# Replacing residues in a minibinder for a Nocardia HIT family protein

The target is a HIT family protein from Nocardia.

Target sequence: MVLADELVVVTHRPAQGDWVRPGYLFVEPRRHAATLDRLDDTETIAFARTVRSSISALRQVLEPAHVFTFVAGLSIAGVHLHQHVLTRPVGTARDVAWHNADSPDAPQIHASELDGLCTELAAAMSD

Starting minibinder sequence: SSENLPKKYFSSEEAMFEFLNELFLKYEDQGYYDISIFILLESPDDGDDDYDRYLLSISGTDKNGNDVDLYPITAIVRR

Structure prediction before any mutation:
């Protein structure tokens, strides 16, 4: 987990075995909401500010070429509203699609380093 | 108001993402940097339960350092 407060949770995509691609975050409201229009004004502001801070933290910590933010996974049963925040590393091959997070050439860190990365991201989000 | 945005229909979420990849590459080739792709699921409000409605935008920074909204649309995506 990167951070959570009373309104919003930010998590990093988990490791797949021993390795993880750094720089793929999920931002979701703490209260179950099916769509963004189900949030009240306070929740909406907190959600939007948290997405913005996540983008800034990723740029600061990982220095990616691009950062994308999107809602996806409507074809996956049981998924509720959450915002994807995905980095594209510098040097990513042109034939890797913008939404492809699982390219075999993507940089990876060992799963044991993930907690340290999340701590660094949380610190950057507080600045 | 968002109702003035062009609408584009997609047969699937995957088709929408592939279209966005073509635009991303086009804008990157034109020299834009710090490109952002933003996709927001709007509430289904048109009464068609086979489709989801998204606000899509691509933005980027031009060679002069100006932030530019490159491609704002409403996307209608079949489930």
């Amino acid at each position: 987990m990167v951070l959570a407060d009373e309104l919003v949770v930010v998590t990093h995509r988990p490791a797949q075995g021993d390795w993880v691609r750094p720089g793929y975050l999920f931002v979701e409201p703490r209260r179950h909401a099916a769509t963004l229009d189900r949030l009240d004004d306070t929740e909406t502001i907190a959600f939007a500010r948290t997405v913005r801070s996540s983008i800034s933290a990723l740029r600061q910590v990982l220095e990616p070429a691009h950062v994308f933010t999107f809602v996806a996974g409507l074809s996956i049963a049981g998924v509720h509203l959450h915002q994807h925040v995905l980095t594209r590393p510098v040097g990513t091959a042109r034939d890797v699609a913008w939404h492809n997070a699982d390219s075999p050439d993507a940089p990876q860190i060992h799963a044991s380093e993930l907690d340290g990365l999340c701590t660094e991201l949380a610190a950057a989000m507080s600045d | 108001s968002s109702e003035n945005l062009p609408k584009k229909y997609f047969s699937s979420e995957e088709a929408m993402f592939e279209f966005l990849n073509e635009l991303f590459l086009k804008y990157e080739d034109q020299g834009y940097y710090d490109i952002s792709i933003f996709i927001l699921l709007e509430s289904p409000d048109d009464g068609d339960d086979d489709y989801d409605r998204y606000l899509l935008s691509i933005s980027g920074t031009d060679k002069n350092g100006n932030d530019v909204d490159l491609y704002p649309i409403t996307a209608i995506v079949r489930r």

Every structure and binding outcome here comes from computation, and none from experiment.

1. Replacing the binder's Glu13→Met, Phe17→Leu and Leu40→Ala is predicted to weaken binding, so the starting design remains the parent. In that design, Glu13 hydrogen-bonds to the backbone of the target's Gly73, Phe17 nestles among the target's Phe70, Ala72, Trp98 and His99, and Leu40 touches its Leu36. The variant cannot be placed reliably on the target. Removing a polar group, an aromatic ring and some hydrophobic bulk could each contribute.

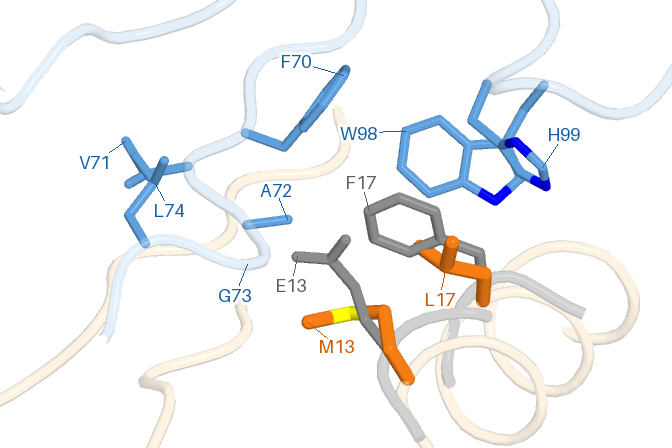
Phe17→Leu and Glu13→Met near the target's Phe70, Gly73 and Trp98, with old side chains gray, new ones orange and target residues blue. Only one of the repeated predictions is pictured each time, with dashes for its possible hydrogen bonds; the text follows the consensus of the predictions, so the two can differ.

2. With Leu23→Lys and Pro44→Ile, computed binding goes up, and this variant becomes the parent. Position 23, on the binder's first helix, makes no lasting contact either way. Ile44, on its second strand, just grazes the target's Thr35, while the binder's Leu40 and Ser43 lose their contacts with the target's Leu36 and Asp37. These contacts do not explain the gain.

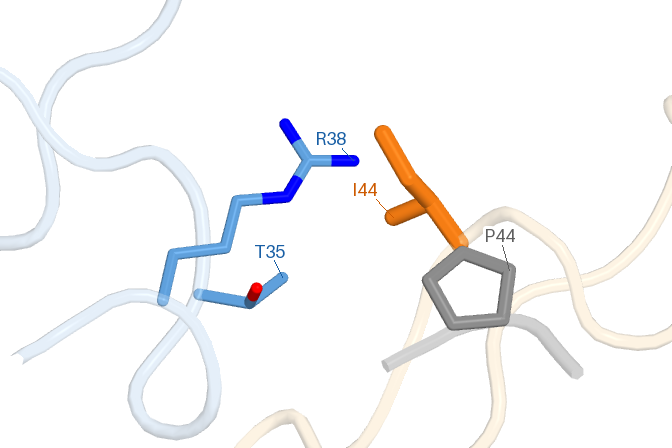
Pro44→Ile with the target's Thr35 and Arg38.

3. Glu18→Asn, Lys26→Glu and Asp34→Pro together are predicted to boost binding, and all are carried forward. Positions 18 and 26 stay clear of the target, and Pro34 brushes the target's Ala65 and His66 as lightly as aspartate did. The binder's neighboring Tyr33 now settles against both residues, although its Glu28 loses a hydrogen bond to His66. Proline's rigid backbone may help position the tyrosine, but its effect is not isolated.

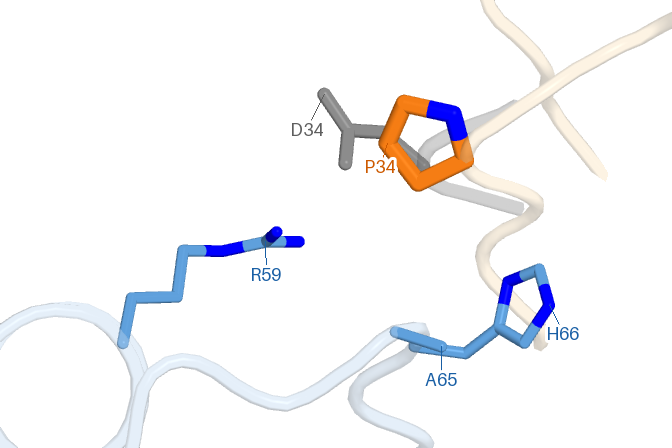
Asp34→Pro with the target's Arg59, Ala65 and His66.

4. On its own, Leu40→Phe is predicted to strengthen binding. In the parent's model, this second-strand leucine reaches only the target's Leu36. Phenylalanine keeps that contact and extends to Thr69 and Gln83 on the target's strands. The larger, flat side chain probably fills the space between the target's helix and sheet more completely. Phe40 joins the parent.

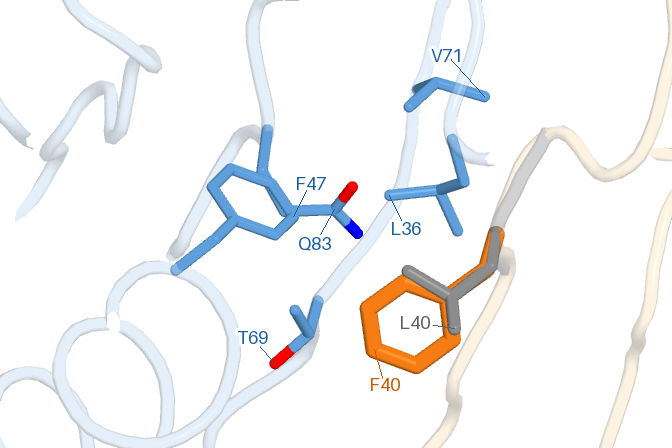
Leu40→Phe with the target's Leu36, Thr69 and Gln83.

5. The combination of Phe17→Glu, Ile39→Phe and Leu41→Met comes out far behind in the prediction and is dropped. No dependable bound structure emerges. In the parent, Phe17 and Ile39 both lean on the target's Phe70 and Trp98, and Leu41 meets its Thr35 and Leu74. Glutamate would bring a charge into an aromatic patch, and a ring at 39 might crowd it, but the causes cannot be separated.

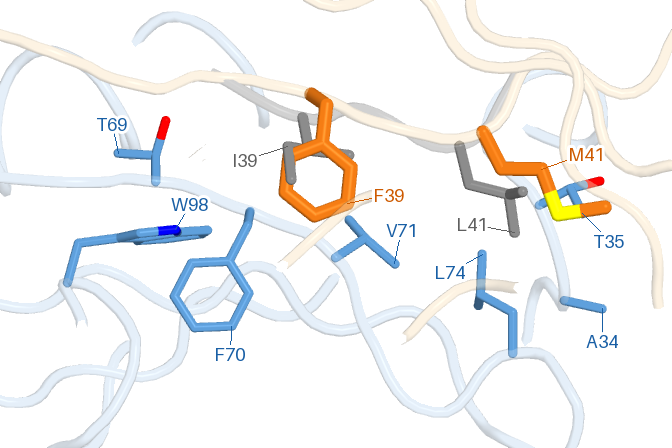
Ile39→Phe and Leu41→Met with the target's Thr35, Phe70, Leu74 and Trp98.

6. Computed binding goes up with Phe17→Tyr and Leu20→Ala, both on the first helix, and the pair is kept. Tyrosine holds on to the target's Phe70, Trp98 and His99, gives up Ala72, and adds a hydrogen bond to the backbone of Val71. Ala20 still touches Trp98 despite being much smaller than leucine. The gain could reflect the new hydroxyl, extra room around Trp98, or both.

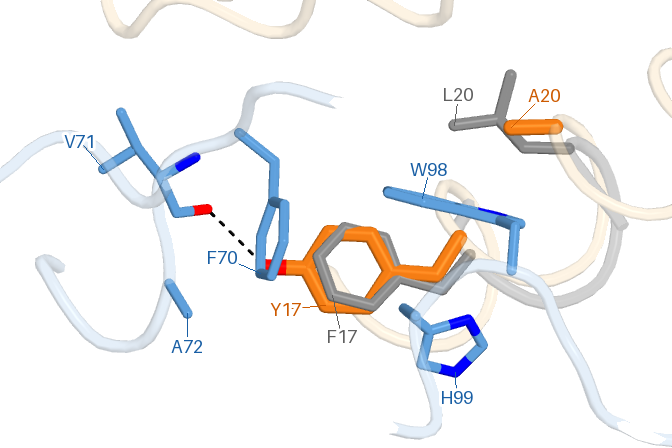
Phe17→Tyr and Leu20→Ala with the target's Phe70, Val71, Trp98 and His99.

7. Phe40→Thr is predicted to diminish binding, so phenylalanine stays. The ring rests against the target's Leu36 and Gln83, whereas threonine hydrogen-bonds to Gln83 and no longer reaches Leu36. The binder's Ile37 and Ile39 gain backbone hydrogen bonds to the target's Thr69 and Val71, respectively. Those polar gains apparently cannot make up for the lost hydrophobic bulk.

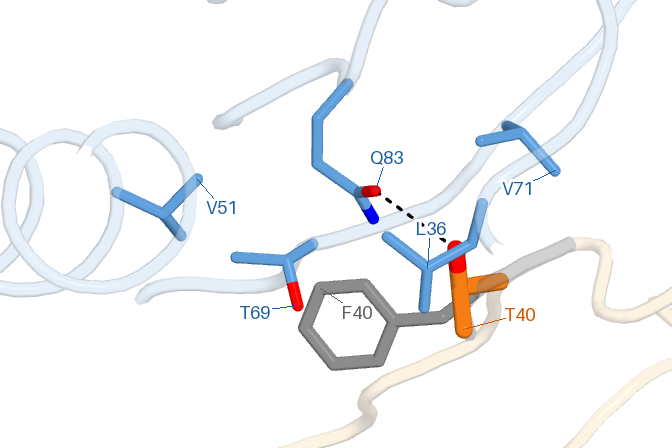
Phe40→Thr with the target's Leu36, Val51 and Gln83.

8. Ile37→Val with Asp52→Tyr comes out behind in the prediction and is set aside. On the second strand, valine retains isoleucine's contacts with the target's Phe68 and Trp98 and its backbone pairing with Thr69. Tyr52, on the third strand, only skims the target's Gly73, and the binder's Glu28 loses a salt bridge to the target's Arg94. Valine may fill the aromatic site less snugly, though either replacement could be responsible.

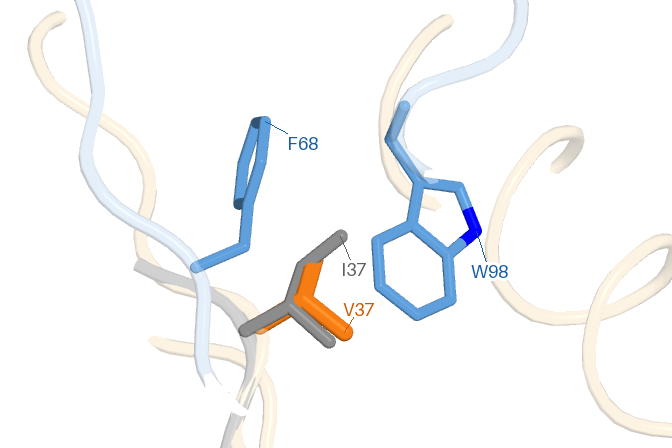
Ile37→Val with the target's Phe68 and Trp98.

9. For Tyr17→Phe and Pro34→Ile, computed binding goes down sharply, and the parent stands. Phenylalanine regains the target's Ala72 but cannot make tyrosine's hydrogen bond to Val71. Ile34 lies against the target's Arg59, while the binder's Tyr33 comes away from Ala65 and His66. The binder's Glu28 also trades its Arg94 salt bridge for a hydrogen bond to His66. With changes at both sites, this round alone cannot assign the loss.

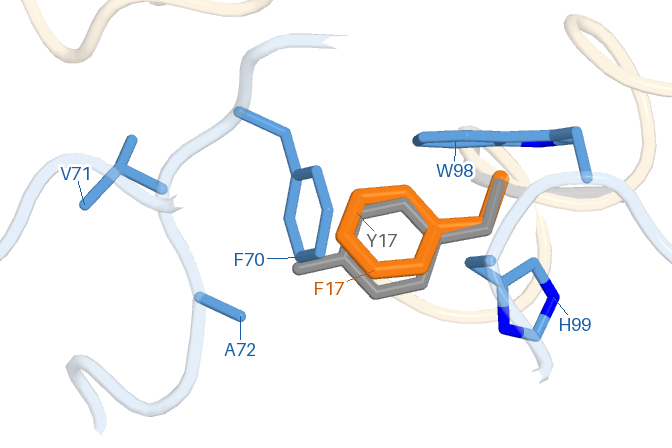
Tyr17→Phe with the target's Phe70, Val71, Ala72 and Trp98.

10. Tyr17→Met, Tyr33→Ile and Glu42→Leu are predicted to be strongly deleterious, and none is kept. Methionine still reaches the target's Phe70, Trp98 and His99, but lacks the hydrogen bond to Val71. Ile33 makes only glancing contact with the target's Ala65 and His66. At the far end of the second strand, Leu42 loses the backbone pairing with the target's Asp37, and the binder's Leu41 loses its pairing with Leu36. The interface seems to loosen in several places at once.

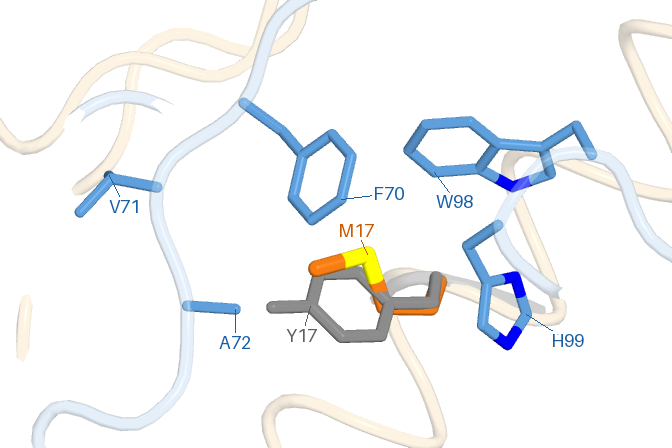
Tyr17→Met with the target's Phe70, Val71, Trp98 and His99.

11. Making Tyr17→Gln, Ile37→Phe and Ile44→Tyr is predicted to weaken binding greatly, leaving the parent unchanged. The variant's position on the target is too uncertain to read contacts from. Glutamine removes the ring beside the target's Trp98 and His99, while phenylalanine may be too bulky for Ile37's place against Phe68 and Trp98. Tyrosine also enlarges the side chain next to the target's Thr35. Any of these could matter.

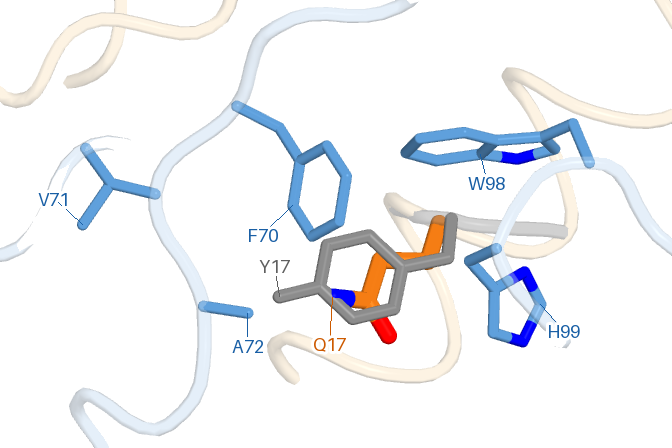
Tyr17→Gln with the target's Phe70, Val71, Trp98 and His99.

12. Glu13→Thr, Asn21→Gln and Phe38→Met come out ahead in the prediction and form the new parent. Thr13 gives up glutamate's contacts with the target's Ala72 and Gly73. Gln21, like asparagine, sits against the target's Ala97 and Trp98 and hydrogen-bonds to the Trp98 backbone. Met38 touches the target's Thr69 as phenylalanine did, and the binder's Tyr17 loses contact with Phe70. No added contact accounts for the improvement, but Glu13's interactions appear dispensable.

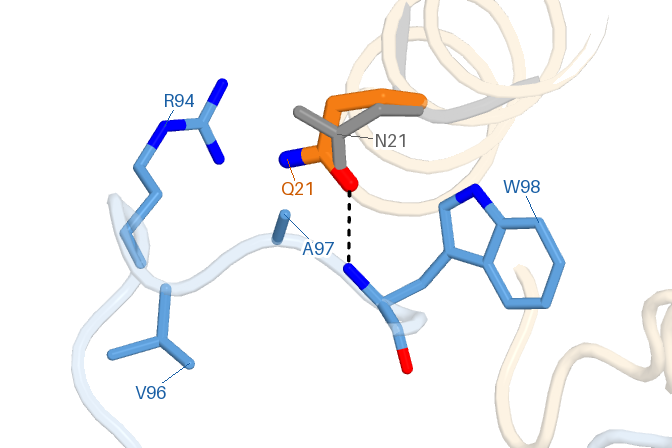
Asn21→Gln with the target's Arg94, Ala97 and Trp98.

13. Tyr33→Lys with Glu42→Ile is predicted to be about neutral, so the parent is retained. Lysine abandons tyrosine's contacts with the target's Ala65 and His66. Ile42 keeps the backbone hydrogen bond to the target's Asp37 but loses the one to Leu36, and the binder's Glu28 loses its salt bridge to Arg94. These losses cost little overall, which suggests that both ends of the second strand have some tolerance.

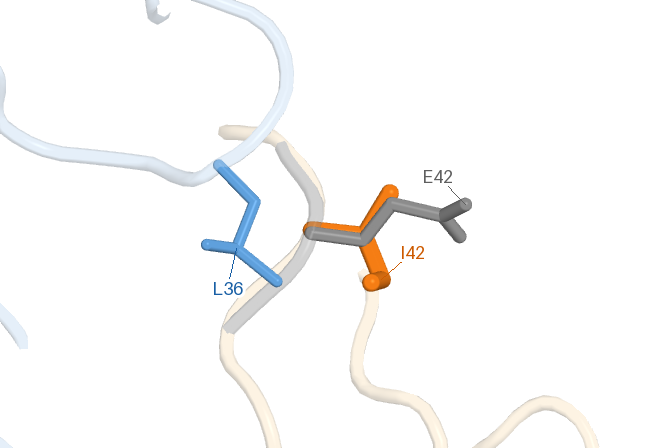
Glu42→Ile with the target's Leu36.

14. Computed binding goes down steeply with Phe40→Gln and Arg79→Asn, and both are discarded. Phe40 in this parent touches the target's Leu36, Val51 and Gln83. Glutamine keeps Leu36 and hydrogen-bonds to Gln83 but misses Val51, and the binder's Gln21, Ile35 and Met38 also lose packing. Position 79, in a binder loop, stays off the target. That makes position 40 the likelier cause, echoing threonine's polar contact in round 7.

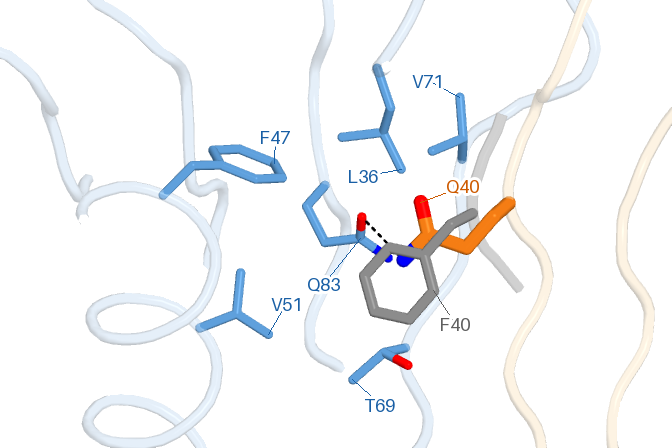
Phe40→Gln with the target's Leu36, Val51 and Gln83.

15. Gln21→Asn, Tyr33→Lys and Phe40→Leu are predicted to diminish binding substantially and are not adopted. Asn21 preserves the contacts with the target's Ala97 and Trp98, and Lys33 again leaves the interface. Leu40 retains the target's Leu36 but falls short of Val51 and Gln83. Since Lys33 was tolerated in round 13 and phenylalanine outdid leucine in round 4, the missing ring is the leading suspect, though Asn21 may contribute.

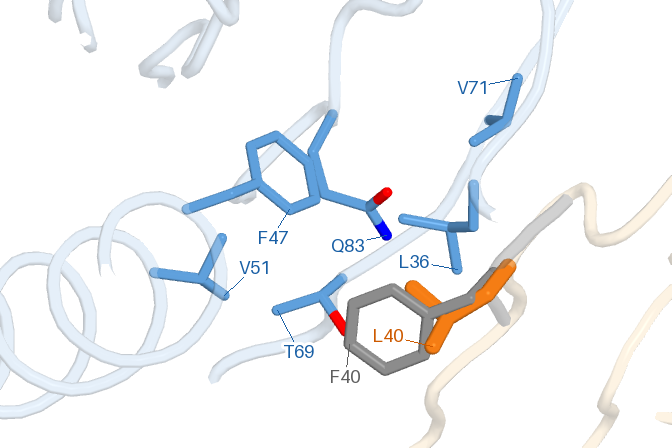
Phe40→Leu with the target's Leu36, Val51 and Gln83.

16. The pair Tyr17→Trp and Ile37→Arg lands far behind in the prediction, so the parent holds. No trustworthy complex is obtained. Tryptophan may be too large for tyrosine's place beside the target's Val71, Trp98 and His99. Arginine would put a long, charged side chain where isoleucine fits against the target's Phe68 and Trp98. Either could disturb this aromatic surface.

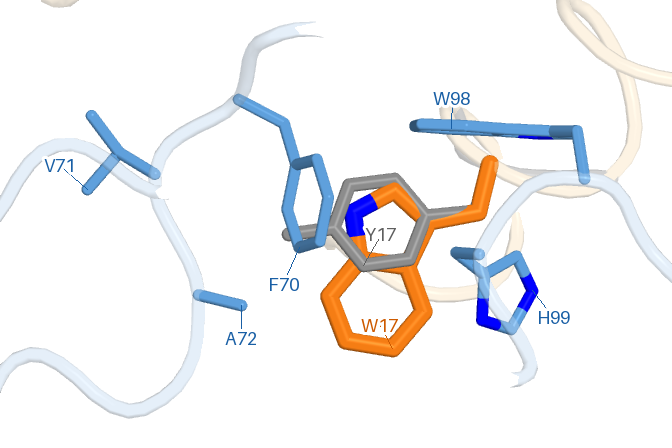
Tyr17→Trp, with the variant laid onto the earlier design's pose, beside the target's Val71, Trp98 and His99.

17. Tyr17→Phe together with Tyr33→Lys leaves computed binding essentially unchanged, and the parent keeps both tyrosines. Phenylalanine loses the hydrogen bond to the target's Val71 but picks up Phe70 and Leu74 alongside Trp98 and His99. Lys33 again has no stable partner on the target. The hydroxyl at 17 therefore seems optional here. That points toward Pro34→Ile as the problem in round 9, although the parent was different then.

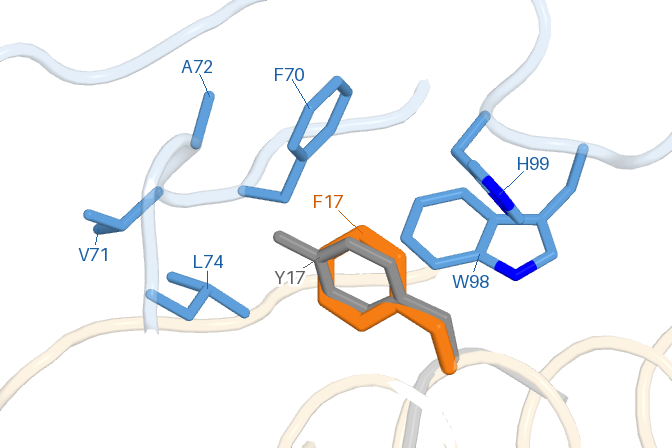
Tyr17→Phe with the target's Phe70, Leu74, Trp98 and His99.

18. Glu42→Asp is predicted to be roughly neutral, and glutamate is retained. Both residues form backbone hydrogen bonds with the target's Leu36 and Asp37, and the binder's Phe40 adds a contact with Thr69 in the variant. Because position 42 engages through its main chain, shortening the side chain while keeping its charge plausibly changes little.

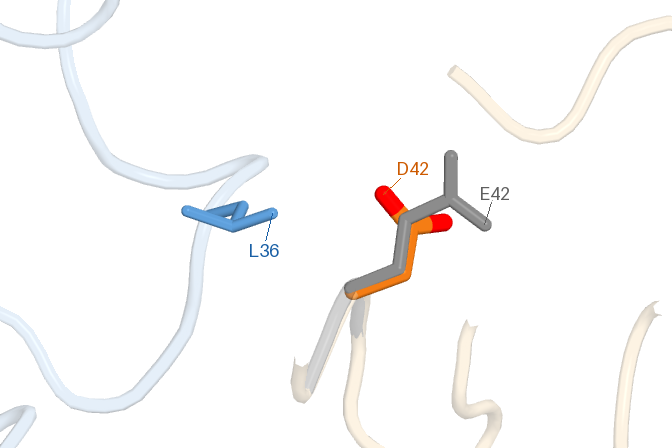
Glu42→Asp with the target's Leu36.

The best design overall is the one from round 12, which comes out far ahead of the start in the prediction and has a confidently modelled interface. It carries Glu13→Thr, Phe17→Tyr, Glu18→Asn, Leu20→Ala, Asn21→Gln, Leu23→Lys, Lys26→Glu, Asp34→Pro, Phe38→Met, Leu40→Phe and Pro44→Ile.

Final sequence: SSENLPKKYFSSTEAMYNFAQEKFLEYEDQGYYPISIMIFLESIDDGDDDYDRYLLSISGTDKNGNDVDLYPITAIVRR

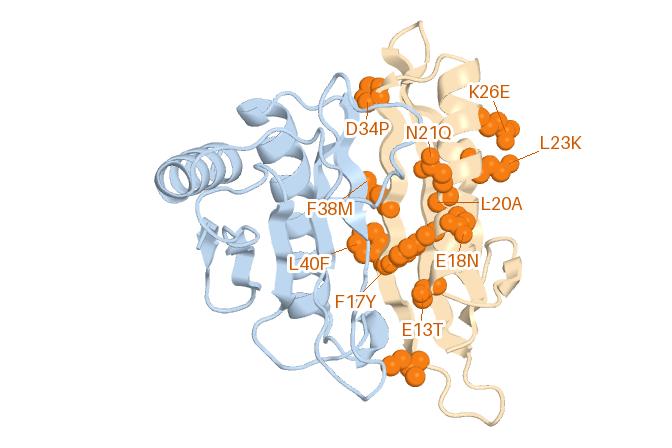
The final complex, with the target pale blue, the binder pale orange and side chains that differ from the start as orange spheres.

For this target, the predictions favor a helix and a strand that together cover the aromatic surface around its Phe68, Phe70 and Trp98. On the binder's helix, that means tyrosine or phenylalanine at 17, with alanine sufficient at 20 and an amide at 21 bonding to the target's Trp98 backbone. The binder's Phe24, never varied, covers the target's His66, Phe68 and Arg88, while Glu28 and Asp29 form salt bridges with its Arg94.

Along the binder's strand, the predictions favor isoleucines at 37 and 39, whose backbones pair with the target's Thr69, and probably proline at 34. The clearest preference is for phenylalanine at 40, against the target's Leu36, Val51 and Gln83. Positions 41 and 42 continue the backbone bonding to the target's Leu36 and Asp37, and the side chains at 33 and 42 allow some variation.

The predictions argue against smaller or polar side chains at 40, even those that gain a hydrogen bond. Variants with a nonaromatic residue or tryptophan at 17, or with isoleucine replaced at 37 or 39, also fall behind in computed binding, though always alongside other replacements, so those cautions are less certain.